Interviewer: A tryptophan sits amid the binding site on our target, chemotaxis protein CheA from Rothia, or possibly one domain of it.

The target sequence: MTAENKGFSRRKLLKAGAVGVPTAGLLAFGSTLVTAAPANAISTDGWWGSETSAGFQRFMNAVMGANLVVDGVISSQDAAMQTWCPGIVGGWEWVPYYQATGSPTITYMHKWLGNKATNGKFSPTDIASLQKHYGVSVDGSLDGPSQTIKALQNEINQWV

The starting minibinder: QSPEEKFVIAAIIIAFEIVEREGIDLEDDDDYERLKEDLYEGTKDMREVLIDNRDGFDDDYLKELLEEAIYQMKNFSNIEETLEYANQ

Backbone model:
Amino acid sequence: MTAENKGFSRRKLLKAGAVGVPTAGLLAFGSTLVTAAPANAISTDGWWGSETSAGFQRFMNAVMGANLVVDGVISSQDAAMQTWCPGIVGGWEWVPYYQATGSPTITYMHKWLGNKATNGKFSPTDIASLQKHYGVSVDGSLDGPSQTIKALQNEINQWV
Amino acid sequence: QSPEEKFVIAAIIIAFEIVEREGIDLEDDDDYERLKEDLYEGTKDMREVLIDNRDGFDDDYLKELLEEAIYQMKNFSNIEETLEYANQ
């Protein structure tokens, strides 16, 4: 073993998603045929930012009845998970493992995927379950960009 | 990055967290053994996913990689520096 050199280039945050949920108090002026993308559609580029976190919160509210606050932040997650998730570039709060208390967003992810965990902490097991759910190669990692994240983003857009 | 590299980098970060939380002295034999034990526990989910889904991973090999992670801590000053390396 030799670890003399930190010669890797530093990778910058490549993508920022939109945060927040727009208030939609719309009085309809009639029906229109709309061919454009829905107003709440998120990017589907395989990079998880705050836009994807907000979209996922809406998705959990829609399919699981989760009643999450849609703030685009997945709270209190183990910082070591970042090494498994180069595709996550924002929308997550990372803390040391012993300070991580979890997120209700991830508690609903556990339930949605049928995982036994109930602690609201994202884990390689959740990544593997996502990969199985979308029928992609199961390696326990969310690459940058991630085929798994792209699939999730596309599914979120079915429910915005 | 290979699955081995991702695991070792994650283990380095968890090892720094353990050292910070428990005040581990790497030069003390009892503290070193405690670090090894706590690191093994702290990497359980990661180890299980690798064993279950990738050829070439078993518990003995992953224990060797955890020892490697502790050795490689000297190449980094802290968690933040280690994460910067991981994001390259």

How do they meet?

Designer: Binder helix 2 rests on that tryptophan, W84. Helix 1 runs past the target's D143, T83, A80 and Y97, and helix 4 touches its Q82. All structures and binding effects here are computed from modelled interfaces, not measured.

Interviewer: Do the binder replacements Y71E and N75L give better affinity than the start?

Designer: No, predicted affinity is about equal. Neither helix 3 position makes steady contact with the target, before or after. The start remains the running best.

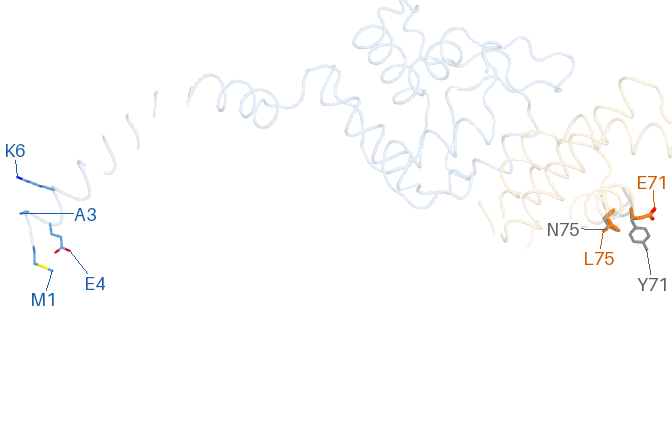
Binder replacements Y71E and N75L, old side chains gray and new ones orange, with target M1, A3, E4 and K6 in blue. In every panel, a dashed line is a polar contact in that particular model; the text follows the consensus of the predictions, so the two can differ.

Interviewer: E17D, M46L and V49L: gain, loss or wash?

Designer: A predicted loss. In helix 1, the shorter D17 gives up target Y98 and a hydrogen bond to the Y97 backbone. In helix 2, L46 only grazes target W84, where methionine lay against A80, W84 and P124, while L49 keeps P124. The binder also shifts, and no single cause stands out.

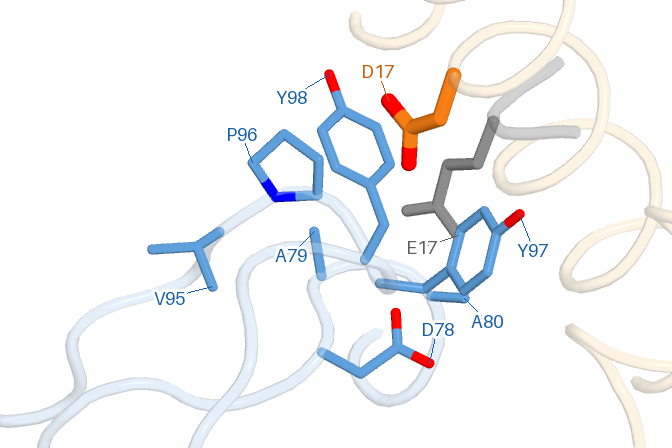
E17D with target D78, P96, Y97 and Y98.

Interviewer: Rank R21L with F76Y against the running best.

Designer: The running best is predicted to bind more strongly. Helix 1 position 21 still touches target Y98, and loop position 76 has no steady partner either way. Target T83 trades binder A10 for A86, which hardly explains the drop.

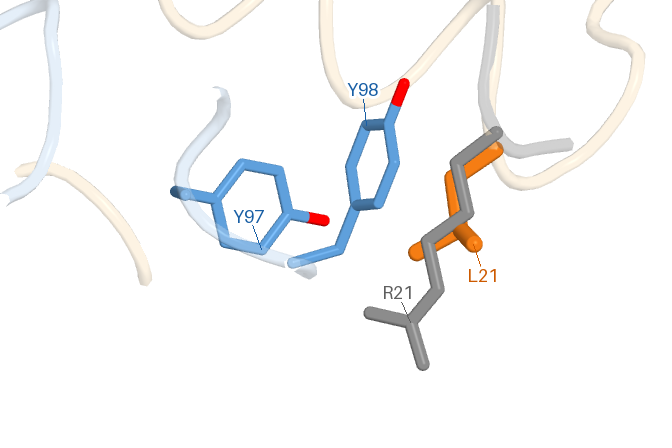
R21L with target Y97 and Y98.

Interviewer: Where does the L83M and Y85L variant land?

Designer: Below the running best, as modelled. In helix 4, methionine meets target Q82 as leucine did, and position 85 stays off the interface. The contacts offer no clear reason.

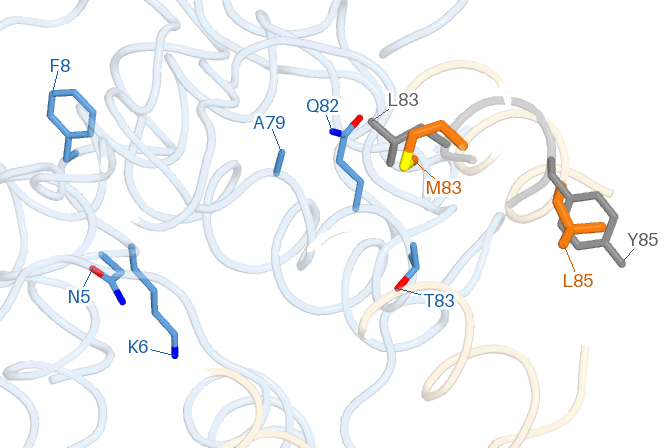
L83M and Y85L with target A79, Q82 and T83.

Interviewer: Predict the consequence of R54A, E68A and L83G.

Designer: Probably far weaker engagement, with no reliable placement of the binder. Loop residue R54 had touched target D139, and L83 target Q82, while E68 in helix 3 had no steady partner. Trimming side chains may remove support, and glycine may loosen helix 4.

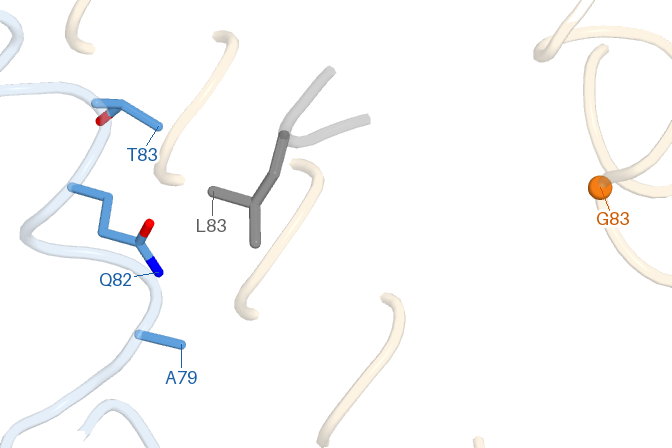
L83G laid onto the earlier pose, with target A79, Q82 and T83.

Interviewer: Do K6R, I9L and I13V improve or worsen binding?

Designer: They greatly improve predicted binding, making this the running best. All lie in helix 1. R6 keeps lysine's salt bridge to target D143 and, in place of a hydrogen bond to S141, bonds to the T83 backbone and lies against W84 and S141. L9 and V13 retain target T83 and A80, respectively. Arginine's broad, charged tip plausibly suits an aromatic ring near an acid, though its effect isn't isolated.

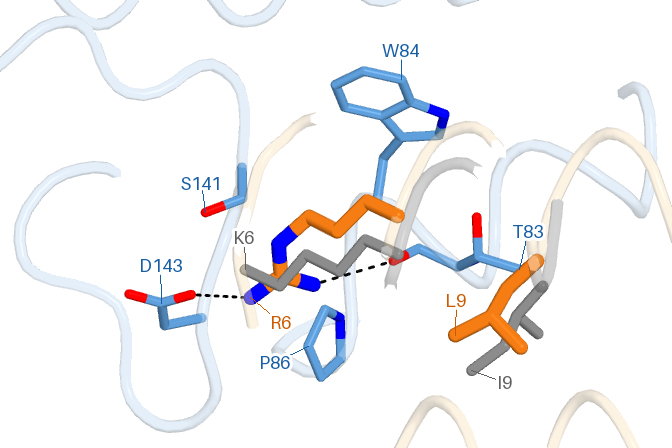
K6R and I9L with target T83, W84, S141 and D143.

Interviewer: Do R6E and R21L give better affinity than that design?

Designer: No, poorer predicted affinity. E6 forms hydrogen bonds with the target, but puts a negative charge beside D143 where the salt bridge was, so repulsion may contribute. L21 still touches target Y98.

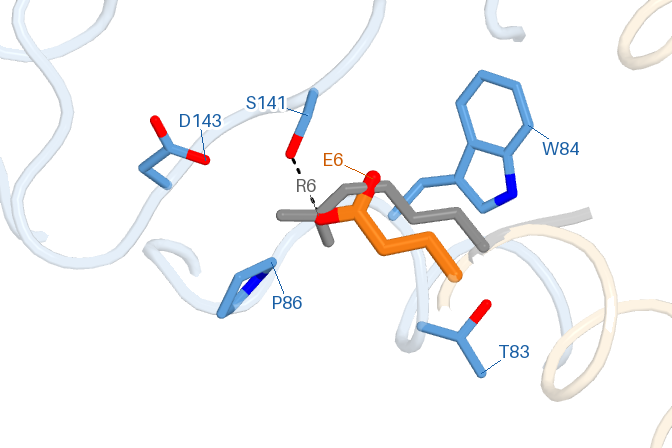
R6E with target T83, W84, S141 and D143.

Interviewer: A quick check on A10L, I18F and D45L: gain, loss or wash?

Designer: A large predicted loss, with no trustworthy bound arrangement. In helix 1, A10 had brushed target A80, T83 and W84, and I18 rested on Y97. In helix 2, D45 skimmed target S123 and T125. The added bulk may not fit.

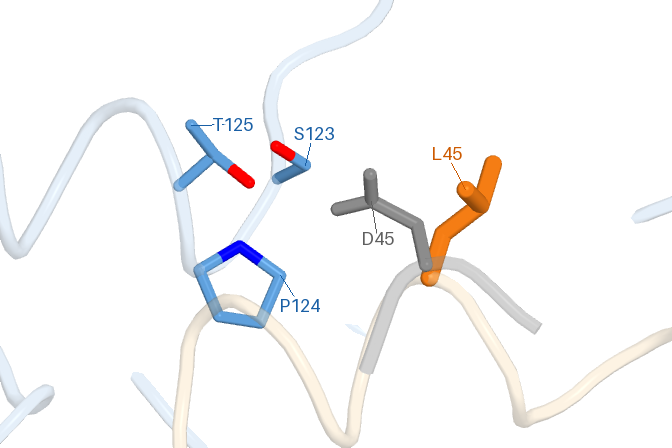
D45L laid onto the earlier pose, with target S123, P124 and T125.

Interviewer: Which binds more strongly, the running best or E17A with M46I?

Designer: Neither; they look equivalent in the prediction. A17 still touches target Y97 but loses P96 and the backbone hydrogen bond, and I46 keeps only a glancing contact with target W84. Removing a negative charge near target D78 might offset those losses.

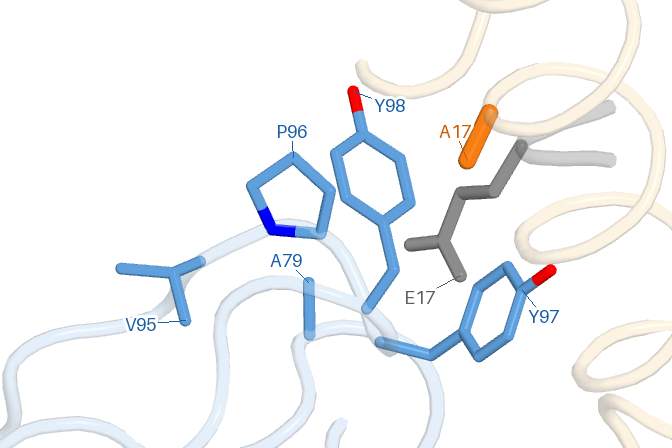
E17A with target P96, Y97 and Y98.

Interviewer: Where does R6P with D45G land?

Designer: Far below the running best, with no dependable pose predicted. Proline cannot form arginine's salt bridge to target D143, and glycine removes a side chain that brushed target S123 and T125. Both may also destabilize their helices.

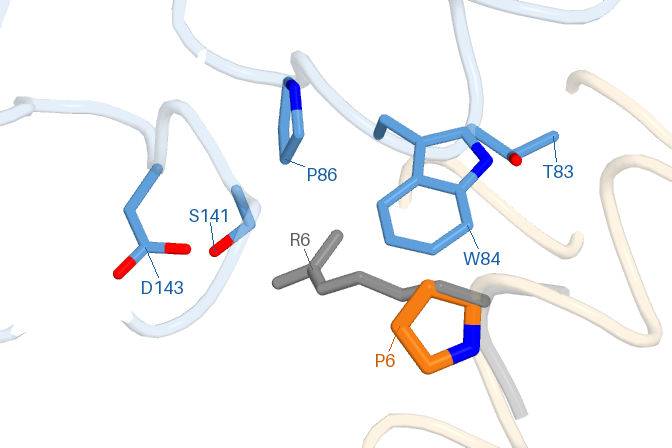
R6P laid onto the earlier pose, with target T83, W84 and D143.

Interviewer: What should V13W and E17V do to engagement?

Designer: It is expected to be far weaker. W13 reaches target A79 as well as A80, while V17 touches target Y97 and Y98 without glutamate's hydrogen bond. Binder R6 also loses its backbone's bond to target T83, so the bulky tryptophan may disturb how helix 1 sits.

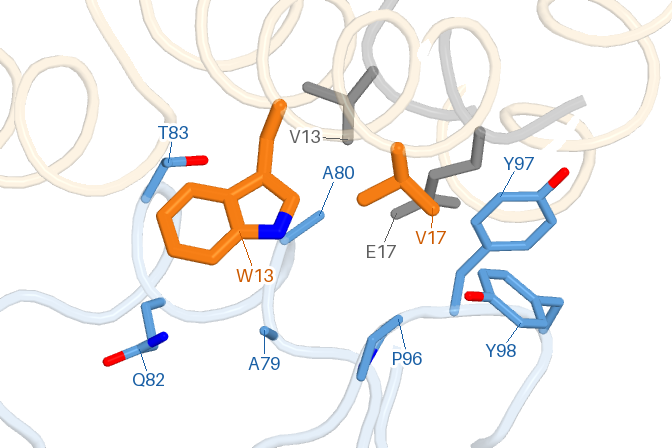
V13W and E17V with target A79, A80, Y97 and Y98.

Interviewer: Do R6K, R21V and R54E help or hurt?

Designer: They worsen predicted binding. K6 keeps the salt bridge to target D143 but loses W84, and V21 stays on target Y98. E54 drops arginine's hydrogen bond to the target's D139 backbone and brings an acid near that aspartate. The changes at 6 and 54 could both matter.

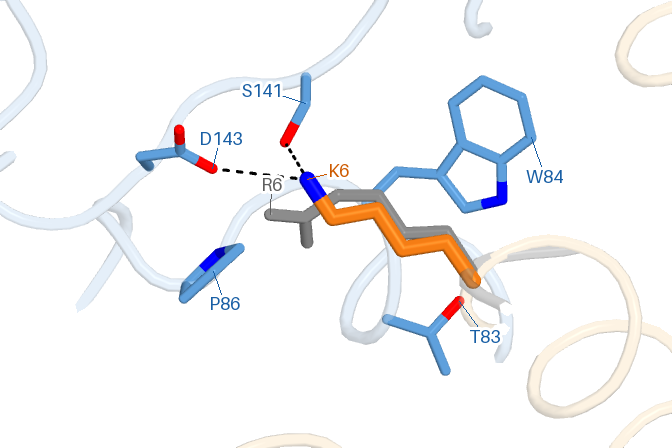
R6K with target T83, W84, S141 and D143.

Interviewer: Does R6M with L83K give better affinity?

Designer: No, far poorer computed affinity. M6 still lies against target W84 and S141 but has no charge for D143, and K83 loses leucine's contact with target Q82. Packing alone may be insufficient at position 6, although the effects can't be separated.

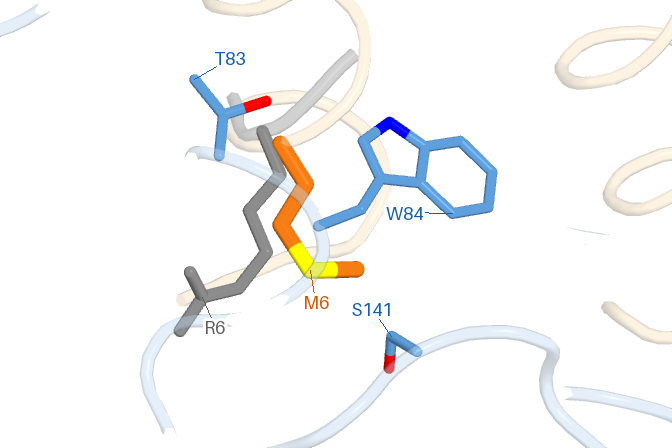
R6M, with the old binder laid onto the new pose, beside target T83, W84 and S141.

Interviewer: F7V and L83T: gain, loss or wash?

Designer: A predicted wash. Helix 1 position 7 gives up only a faint touch on target W84, and threonine keeps leucine's contact with target Q82. Other contacts come and go, and the running best stays.

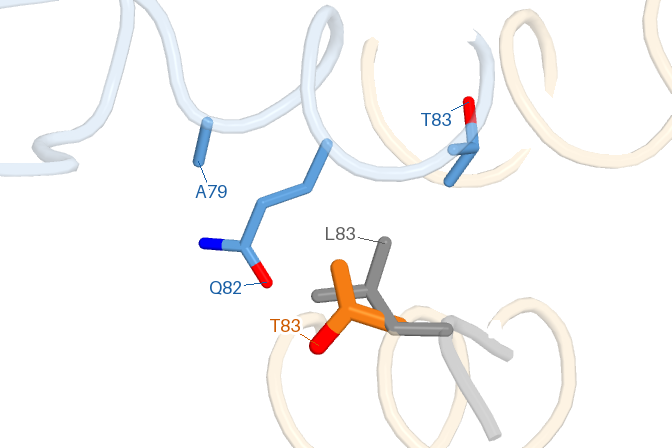
Binder L83T with the target's A79, Q82 and T83.

Interviewer: Rank R6I with V13L against the running best.

Designer: The running best is predicted to be far stronger. I6 touches target W84 but loses S141 and the D143 salt bridge. L13 stays on target A80, yet the binder shifts and its I14 leaves target Y97. Lost charge and extra bulk may both contribute.

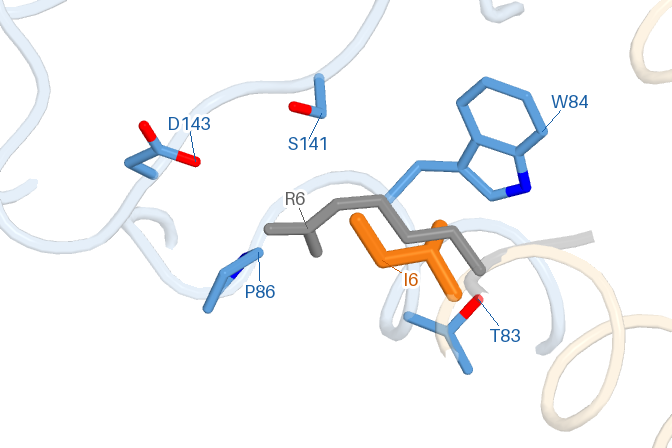
R6I with target T83, W84, S141 and D143.

Interviewer: Where does I14M with L50F land?

Designer: Above the running best in the prediction, so both are carried forward. Their target partners are unchanged: A80 and Y97 for M14 in helix 1, and W84 for F50 in helix 2. Flexible methionine and an aromatic ring against tryptophan may simply fit better. Binder D45 also gains a hydrogen bond to target N119.

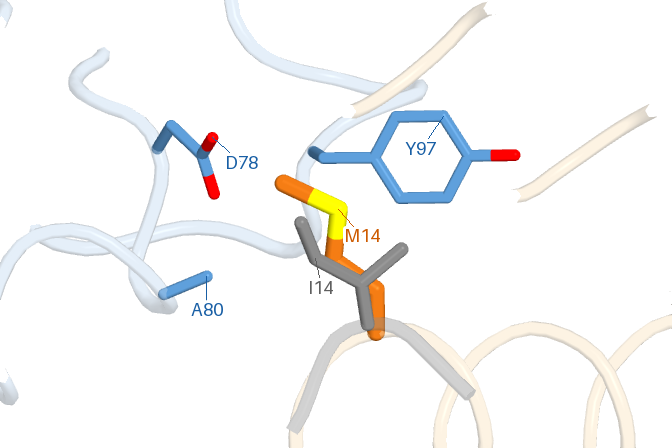
I14M with target D78, A80 and Y97.

Interviewer: Predict the consequence of V49F and N87T.

Designer: Probably stronger engagement, and this becomes the running best. Where valine rested on target P124, F49 also reaches W84, A128, D139 and G140. In helix 4, T87 touches target P86 as asparagine did. The ring's wider coverage seems the likelier cause, though the replacements come together.

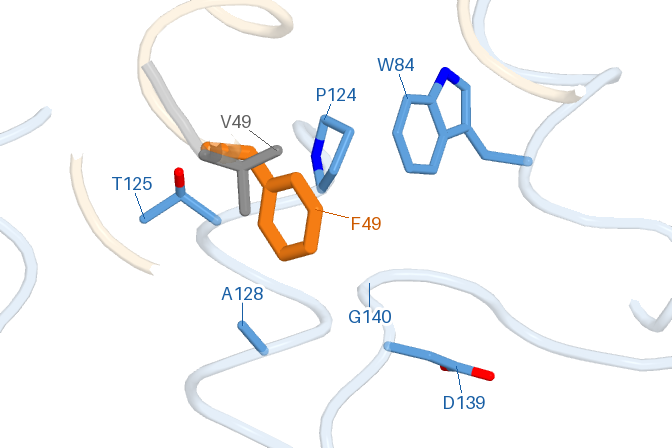
V49F with target W84, P124, A128, D139 and G140.

Interviewer: Do A10W, I18M and M46F improve or worsen binding?

Designer: They greatly worsen modelled binding. W10 trades target T83 for W84, M18 stays on target Y97, and F46 loses target A80 and M81. The binder's L9 and the backbone of its R6 also lose contact with target T83, suggesting that the large rings crowd the interface.

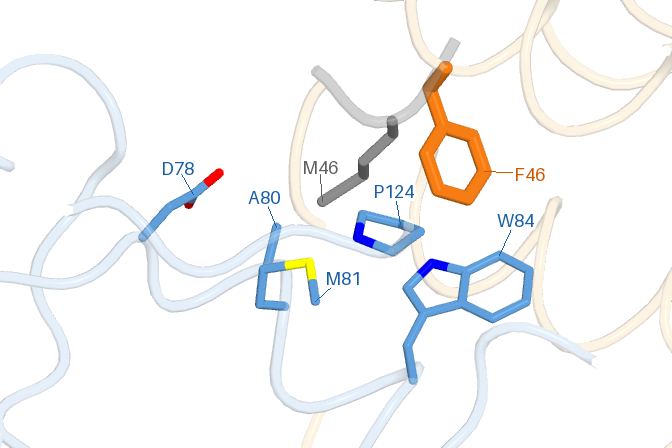
M46F with target A80, M81, W84 and P124.

Interviewer: Which design is best overall?

Designer: The one carrying K6R, I9L, I13V, I14M, V49F, L50F and N87T. It is predicted to bind far better than the start, with a confidently modelled interface.

Its sequence: QSPEERFVLAAIVMAFEIVEREGIDLEDDDDYERLKEDLYEGTKDMREFFIDNRDGFDDDYLKELLEEAIYQMKNFSNIEETLEYATQ

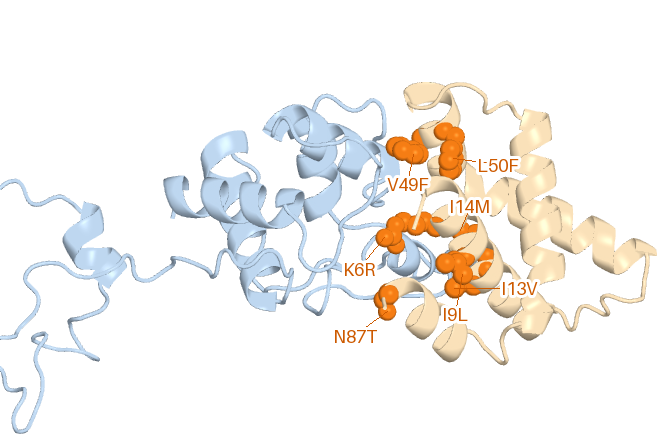
The final complex, target pale blue and binder pale orange, with side chains that differ from the start as orange spheres.

Interviewer: What does this target want from a binder?

Designer: The predictions favor surrounding target W84, though grouped replacements make each preference an inference. At binder position 6 they favor arginine, which touches that ring while pairing with target D143. On helix 2 they favor phenylalanines at 49 and 50, alongside M46.

Along helix 1, they favor compact side chains at 10 and 13, with L9 and M14 completing a nonpolar face over target T83, A80 and Y97. Binder I18 and R21 cover the target's Y97 and Y98, and R54 sits by its loop around D139. Leucine or threonine at binder position 83 appears to suit target Q82, and the hydrogen bond from E17 looks dispensable.

They disfavor acidic or uncharged residues at 6, extra bulk at 10 and 13, and proline or glycine at the helical contact positions tried.